Interviewer: The target is a CoA-binding domain protein from Eubacteriales, and the binder is a nanobody. Here are the two starting sequences, each numbered straight along its chain.
Target: MAISMKNFFTDNQVAFIGFSSNPNSFSRKVYNDFVKAGIKVYPVNSKKFSEDGLEIYTDIGQLPQVPECVYILLNKENTKKAVERLKGKGIKKILFHSADTVDESTLNECKKMGIEAVVACPRMFLSNGLIHRLHGFIAGVKR
Starting nanobody: QVQLVESGGGLVQPGRSLRLSCAASGYTISYYPVAWYRQAPGKQRELVASIFFTGSTEYADSVKGRFTISRDNGKNTVYLQMNSLKPEDTAVYYCNVGGNAYWGQGTQVTVSS

Predicted structure:
């Protein structure tokens, strides 16, 4: 049995902490990838803004249901703060984008909380095909 | 600073086996997926095998049944067991952690009579 990131998002939903107000941002490309994969996304940005067709939350505590899985796309300092605020909320799994967005102390804190922490670019895992996954591992080649 | 060191390559006859190692420093590899790639002269780099943080594995069709990727989290190391080697497996083999742009020097595998 091959395990994809669909299997990582077992309740087929994710809270996206670090959802950008800029529609041209990399954050929005990742959001679109979640949507194309059929995953329900709860966008979270600490700064309130409005956009047609999106329900955007300023804190994970505002969600109608807190998903088991969270994706965090923030700098290291803000990632640490976000993880601290997830304590005791029933979060099972956190995906961090890369080693540039999370430090080892934060990863170890997740482990102490009983949270499965994984560091990987979501694009490597959200495609429905082997070819997309192969491209996600190719270093130095931009798509 | 993250470093990846590949080893275990060499010159072998067809049908023989080699075991490649990828030792990581600066990473706890259990948090990351890891992949082996290879590049033959004049060809594009291709994915050979990947192992996800859950232990799930994937293989290129050309190596299925012959190659096995594995991880030893206690040694912070990933392995590629290569059995039934063919001349077509001749390449420089690289490991990659988490899809980073970093590529080490790799380890040369040459399968020749």
């Amino acid at each position: 049995m091959a395990i994809s990131m669909k299997n990582f998002f077992t309740d087929n939903q994710v809270a996206f902490i670090g959802f950008s107000s800029n529609p041209n941002s990399f954050s929005r490309k990742v959001y679109n990838d979640f949507v194309k994969a059929g995953i329900k996304v709860y966008p979270v940005n600490s700064k309130k803004f409005s956009e047609d067709g999106l329900e955007i939350y300023t804190d994970i505590g505002q969600l109608p249901q807190v998903p088991e899985c969270v994706y965090i796309l923030l700098n290291k300092e803000n990632t640490k703060k976000a993880v601290e605020r997830l304590k005791g909320k029933g979060i099972k799994k956190i995906l961090f984008h890369s080693a540039d967005t999370v430090d080892e102390s934060t990863l170890n804190e997740c482990k102490k909380m009983g949270i499965e922490a994984v560091v990987a670019c979501p694009r490597m895992f959200l495609s429905n095909g082997l070819i997309h996954r192969l491209h996600g591992f190719i270093a130095g080649v931009k798509r | 600073q993250v470093q990846l060191v590949e080893s275990g390559g060499g010159l072998v006859q067809p049908g023989r086996s080699l075991r490649l190692s990828c030792a990581a420093s600066g990473y706890t590899i259990s948090y990351y997926p890891v992949a082996w790639y290879r590049q033959a002269p004049g060809k594009q780099r291709e994915l050979v095998a990947s192992i996800f943080f859950t232990g799930s594995t994937e293989y290129a069709d050309s190596v299925k049944g012959r190659f096995t990727i594995s991880r030893d989290n206690g040694k912070n190391t990933v392995y590629l067991q290569m059995n039934s080697l063919k001349p077509e497996d001749t390449a420089v083999y690289y490991c990659n952690v988490g899809g980073n742009a970093y590529w080490g020097q790799g380890t040369q595998v040459t399968v020749s009579s």
How does the starting design sit?

Designer: It leans on the target mainly through CDR1 and CDR2. In CDR1, T28 hydrogen-bonds to the target's E104, Y31 packs on L107 and A117 and pairs backbone to backbone with V119, Y32 packs on V119, and P33 packs on A120 and M124. In CDR2, F53 sits among M5, F8, V118 and F125, while E58 forms a salt bridge with R133. Structures and binding outcomes here are all computed, not observed, so whether any of these designs really binds is unknown.

Interviewer: Take F53E + T28R + N96Y. F53 fills that apolar patch, T28 bonds to E104, and N96 in CDR3 only grazes F137. Is the triple mutant an upgrade?

Designer: No, a steep downgrade by prediction, so the starting design stays the parent. The model finds no pose it trusts, which leaves no new contacts to read. A likely factor is E53, which puts a negative charge among apolar side chains, but the three mutations are not separated.

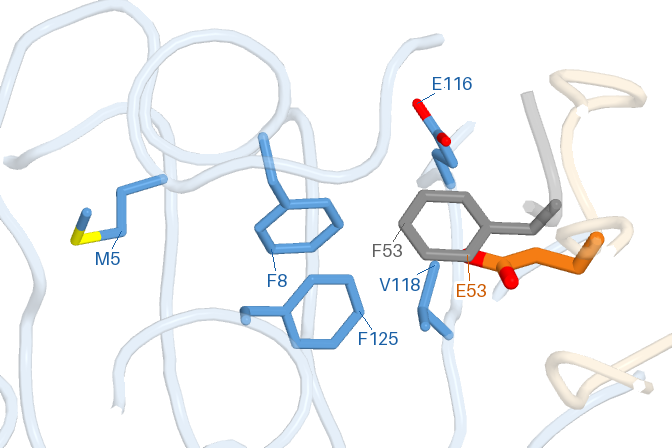
Close-up of F53E near target residues M5, F8, E116, V118 and F125, with the old side chain in gray, the new one in orange and the target in blue. Each close-up shows one of several predicted models, with close polar atoms joined by dashes; only those that persist from model to model count as bonds in the text.

Interviewer: Now two CDR1 neighbors, Y32R + P33A. Y32 packs on V119, and P33 on A120 and M124. Does this pair disrupt the binder's association with the target?

Designer: Yes, the predicted association is badly disrupted, and the parent is unchanged. Again no reliable pose emerges. Both mutations plausibly cost apolar contact, since arginine brings charge and alanine is small, but the blame can't be divided.

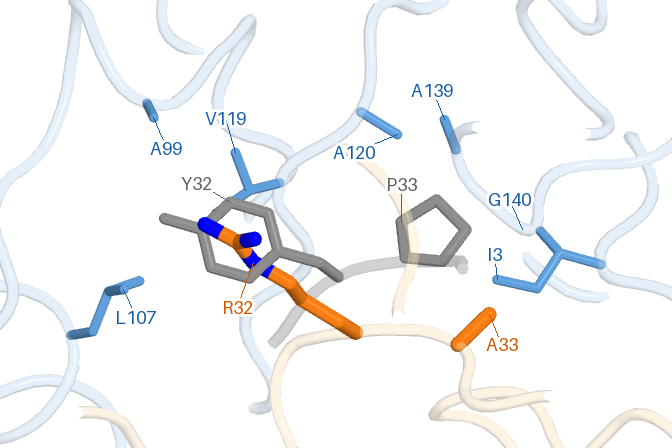
Close-up of Y32R and P33A, with target residues I3, A99, L107, V119, A120, A139 and G140.

Interviewer: Next is Y31F + P33L + Y102R. Y31 packs on L107 and A117 and hydrogen-bonds to N108, P33 still covers A120 and M124, and Y102 in CDR3 has no steady contact. Judge the variant: does binding to the target drop?

Designer: No, it climbs in the predictions, and this mutant becomes the parent. F31 gives up the N108 bond but keeps L107 and the V119 backbone pairing. L33 holds A120 and M124 and adds its own backbone pairing with V119. R102 forms a salt bridge with D100, an attraction of opposite charges that may help, though the three mutations arrive together.

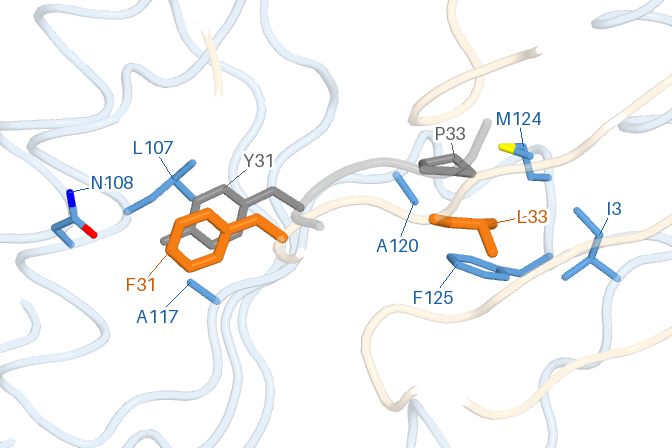
Close-up of Y31F and P33L, with target residues I3, L107, N108, A117, A120, M124 and F125.

Interviewer: What does S50L + G98R do to binding? S50 in CDR2 touches nothing steadily, and G98 in CDR3 pairs backbone to backbone with C121.

Designer: It weakens predicted binding, so the parent stays. R98 actually gains contacts, packing on C121 and G136 and bonding to the backbone of G136, while L50 only grazes M124. The pose shifts and L33 loses its packing on M124, which may be part of the cost.

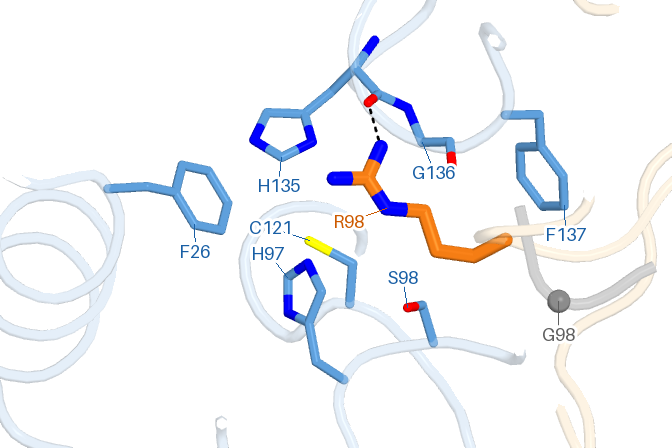
Close-up of G98R, with the old binder laid onto the new pose and target residues F26, H97, S98, C121, H135, G136 and F137.

Interviewer: V34L + S56D changes two residues, one in CDR1 and one in CDR2, that have no steady contact. Does it do anything to binding at all?

Designer: Yes, it is predicted to strengthen it, and this mutant is the new parent. D56 now packs on the target's S4, E58 reaches A2, and F52 lets go of F125. L34 still touches nothing steadily. A polar side chain plausibly suits the spot beside a serine, but V34L is never tested apart from it.

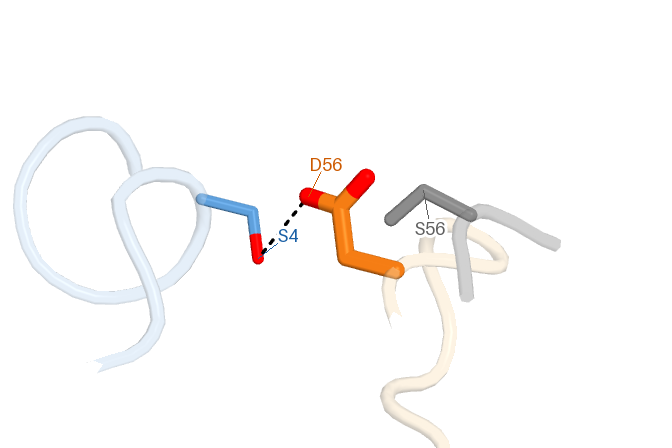
Close-up of S56D beside target residue S4.

Interviewer: Suppose Y32W + G98P were present. Y32 now packs on A99 and V119, and G98 pairs with the backbone of C121. Would this binder become a poorer binder of the target?

Designer: Yes, a poorer one by prediction, and the parent holds. That is hard to read from the contacts. W32 packs on S98, A99, L107 and V119 and hydrogen-bonds to E104, while P98 packs on S98 and F137. R102 loses its salt bridge with D100, but nothing listed clearly accounts for the drop.

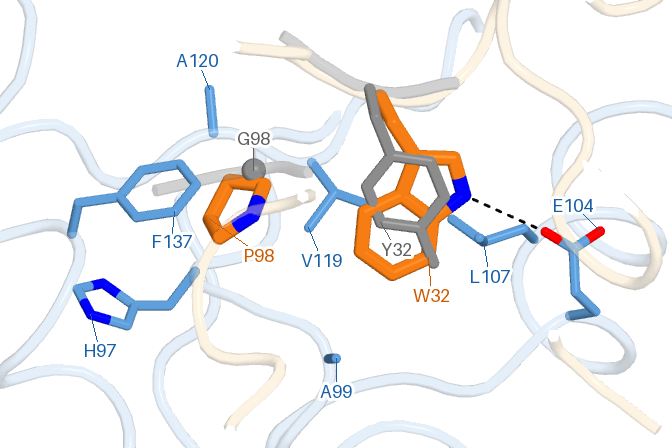
Close-up of Y32W and G98P, with target residues H97, A99, E104, L107, V119, A120 and F137.

Interviewer: F31Y + Y32F moves a hydroxyl from one aromatic ring to its neighbor. F31 packs on L107 and A117, and Y32 on A99 and V119. Is it an upgrade?

Designer: No, the model calls it a downgrade, and the parent remains. Y31 regains the hydrogen bond to N108, and F32 keeps the same packing as before. The contacts don't explain the loss. They do show that the N108 bond is not enough to carry this pair.

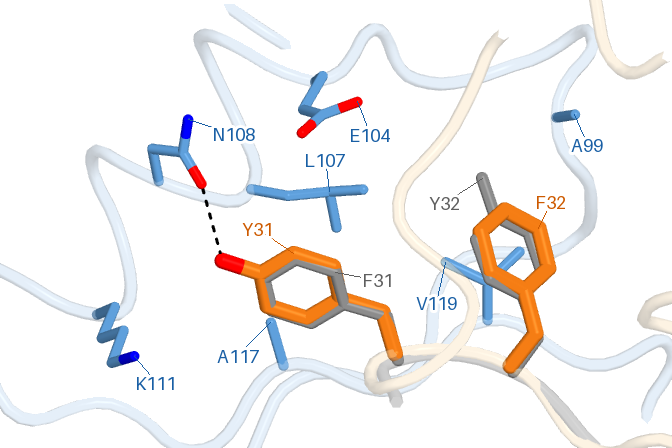
Close-up of F31Y and Y32F, with target residues A99, E104, L107, N108, K111, A117 and V119.

Interviewer: In G26N + A101F, G26 sits at the edge of CDR1, just grazing E104, and A101 in CDR3 has no steady contact. Does the pair disrupt the binder's association with the target?

Designer: No, predicted association is about unaffected, so the parent is kept. F101 finds apolar company in I138, A139 and V141, N26 still only grazes E104, and E58 loses A2. The added packing seems to bring no net gain.

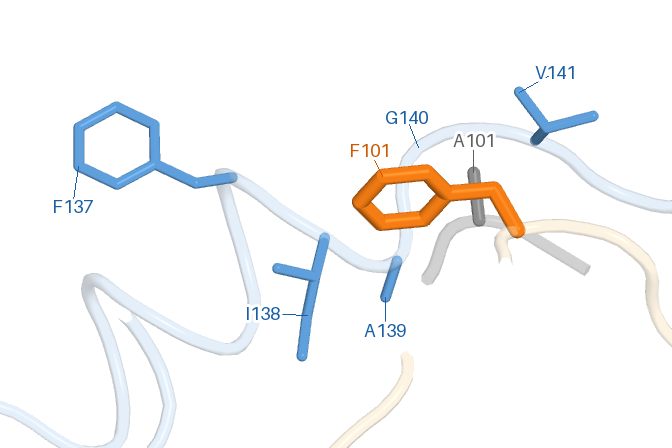
Close-up of A101F, with target residues F137, I138, A139, G140 and V141.

Interviewer: Judge the Y32V + F53Y variant. Y32 packs on A99 and V119, and F53 on M5, F8 and V118. Does binding to the target drop?

Designer: Yes, it drops sharply in the predictions, and the parent stands. No dependable pose comes out. Valine is smaller than tyrosine and has no ring, and Y53 adds a polar hydroxyl in an apolar patch. Either could hurt.

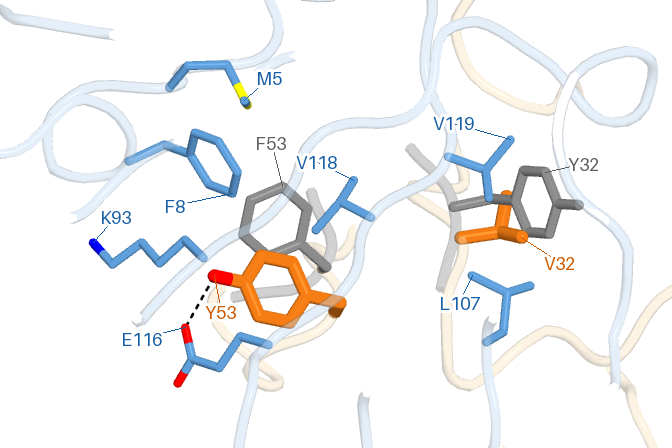
Close-up of Y32V and F53Y, with target residues M5, F8, K93, L107, E116, V118 and V119.

Interviewer: What does F31M + Y32F do to binding? F31 covers L107 and A117, beside Y32 on A99 and V119.

Designer: It weakens predicted binding severely, leaving the parent in place. Without a trustworthy pose, the contacts can't say why. Y32F features in both this mutant and the earlier F31Y pair, so the missing hydroxyl is a suspect, though never an isolated one.

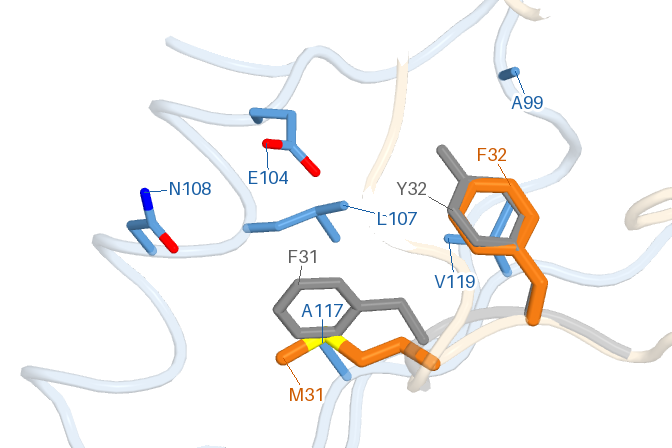
Close-up of F31M and Y32F, with target residues A99, E104, L107, N108, A117 and V119.

Interviewer: Consider F31I + N100L + R102L. F31 packs on L107 and A117, N100 in CDR3 grazes S98 and A99, and R102 holds its salt bridge with D100. Does this do anything to binding at all?

Designer: Not really, it's predicted to be neutral, and the parent is retained. I31 keeps L107 and the V119 backbone pairing but drops A117, L100 packs on A99, and the salt bridge disappears. Elsewhere L47 gains M124 and F52 gains F125, while T28 loses its backbone bond to E104. Gains and losses appear to offset each other.

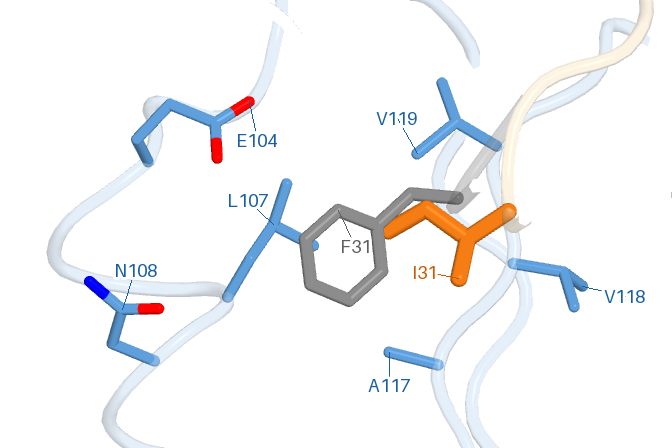
Close-up of F31I, with target residues E104, L107, N108, A117, V118 and V119.

Interviewer: Suppose G26Q + F31T + T54V were present. G26 grazes E104, F31 packs on L107 and A117, and T54 in CDR2 packs on S4. Would this binder become a poorer binder of the target?

Designer: Yes, a poorer one by the model's ranking, so the parent carries on. T31 keeps the contacts F31 had, and Q26 has none that are steady. V54 leaves S4 and only grazes A2. Losing threonine's polar hydroxyl near that serine may matter, but three mutations share the result.

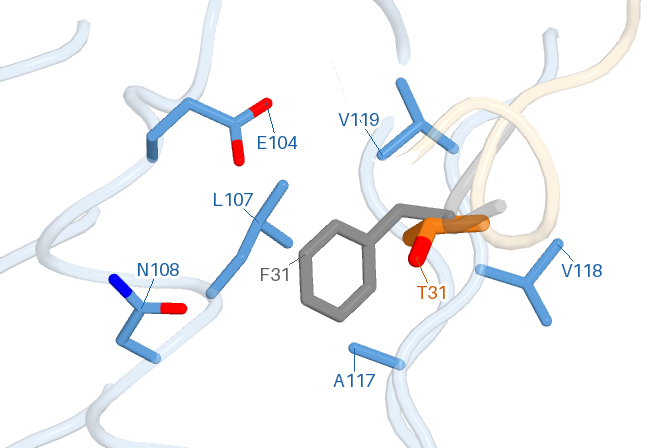
Close-up of F31T, with target residues E104, L107, N108, A117, V118 and V119.

Interviewer: Y32S + L33I returns to the center of CDR1. Y32 packs on A99 and V119, and L33 on A120 and M124, with a backbone pairing to V119. Is it an upgrade?

Designer: No, a large predicted downgrade, and the parent is untouched. The model settles on no credible pose. Serine is far smaller than tyrosine and probably leaves apolar surface uncovered. What L33I contributes can't be told.

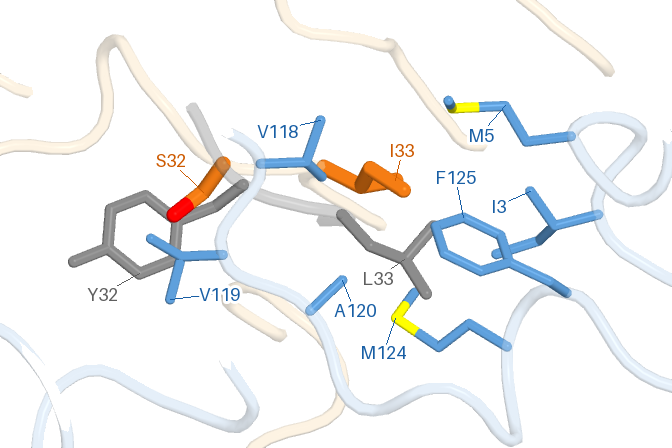
Close-up of Y32S and L33I, with target residues I3, M5, V118, V119, A120, M124 and F125.

Interviewer: Does F31L + N100S disrupt the binder's association with the target? F31 packs on L107 and A117, and N100 only grazes S98 and A99.

Designer: No, association is strongly promoted in the predictions, and this mutant becomes the parent. L31 keeps L107 and the V119 backbone pairing, and S100 hydrogen-bonds to D100. The pose shifts: L47 now packs on M124 and F52 on F125, while F53 lets go of F8. A small polar residue beside D100 may help, but the two mutations aren't separated.

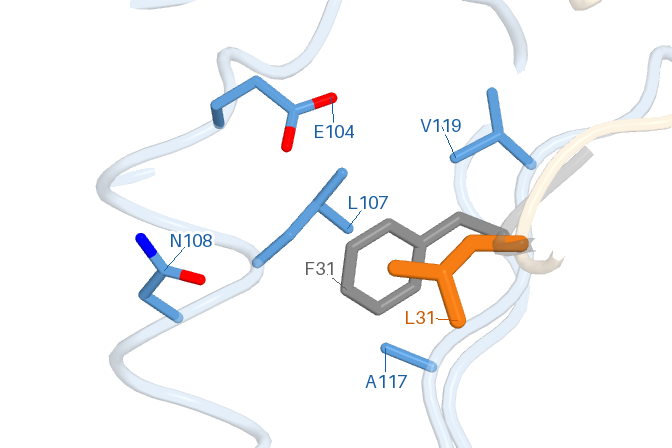
Close-up of F31L, with target residues E104, L107, N108, A117 and V119.

Interviewer: Judge the F53N + G98S variant. F53 packs on M5 and V118, and G98 pairs with the backbone of A99. Does binding to the target drop?

Designer: Yes, it drops by prediction, and the parent stays. N53 trades its packing for a hydrogen bond to the backbone of A117. S98 keeps the A99 pairing and adds a bond to the backbone of V119. Meanwhile L31 and L33 both lose their backbone pairing with V119. A polar side chain in F53's apolar spot is a plausible cause, though not a proven one.

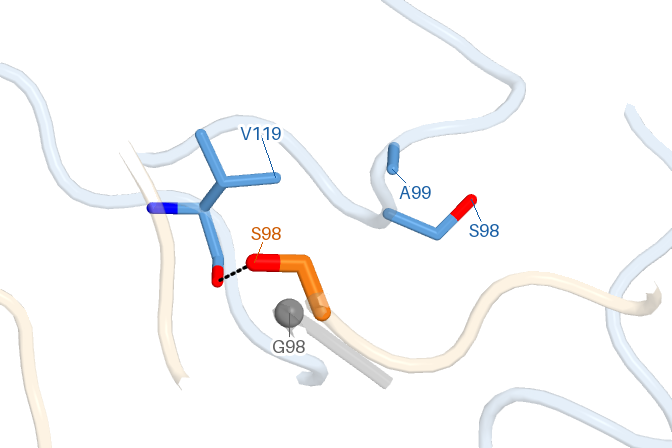
Close-up of G98S, with target residues S98, A99 and V119.

Interviewer: So which design leads overall?

Designer: The F31L + N100S mutant, predicted to be far better than the starting design. It differs from the start by Y31L, P33L, V34L, S56D, N100S and Y102R.
Final nanobody: QVQLVESGGGLVQPGRSLRLSCAASGYTISLYLLAWYRQAPGKQRELVASIFFTGDTEYADSVKGRFTISRDNGKNTVYLQMNSLKPEDTAVYYCNVGGSARWGQGTQVTVSS

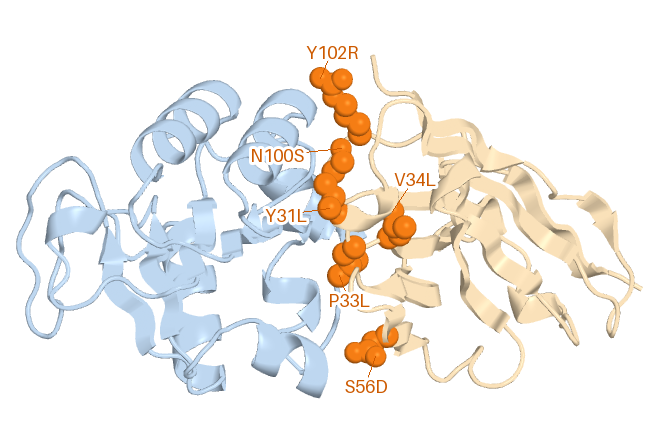
The whole final complex, with the target in pale blue, the binder in pale orange and the changed side chains as orange spheres.

Interviewer: What does this target want from a binder?

Designer: The predictions favor an apolar core. F53 belongs against M5 and V118, with F52 and L47 beside it on F125 and M124. Glutamate, tyrosine and asparagine at 53 all come with losses, so charge and polarity look unwelcome there, though each has a partner mutation. At 33, leucine covers A120 and M124 in every improved parent.

Y32 is the position to leave alone. In the final model it packs on A99, L107 and V119 and hydrogen-bonds to E104, and all six mutants that change it fall, always alongside another mutation. Position 31 is more forgiving: leucine and phenylalanine appear in improved designs and isoleucine in a neutral one, each packing on L107.

Around that core, polar groups suit the edges: T28 facing E104, T54 and D56 near S4, and a small S100 beside D100. G98 is best left as glycine, since arginine, proline and serine there all accompany a drop. R102 is less certain, because its salt bridge with D100 is absent from the final contacts. And extra contacts alone are a poor guide, as several mutants gain them and still fall.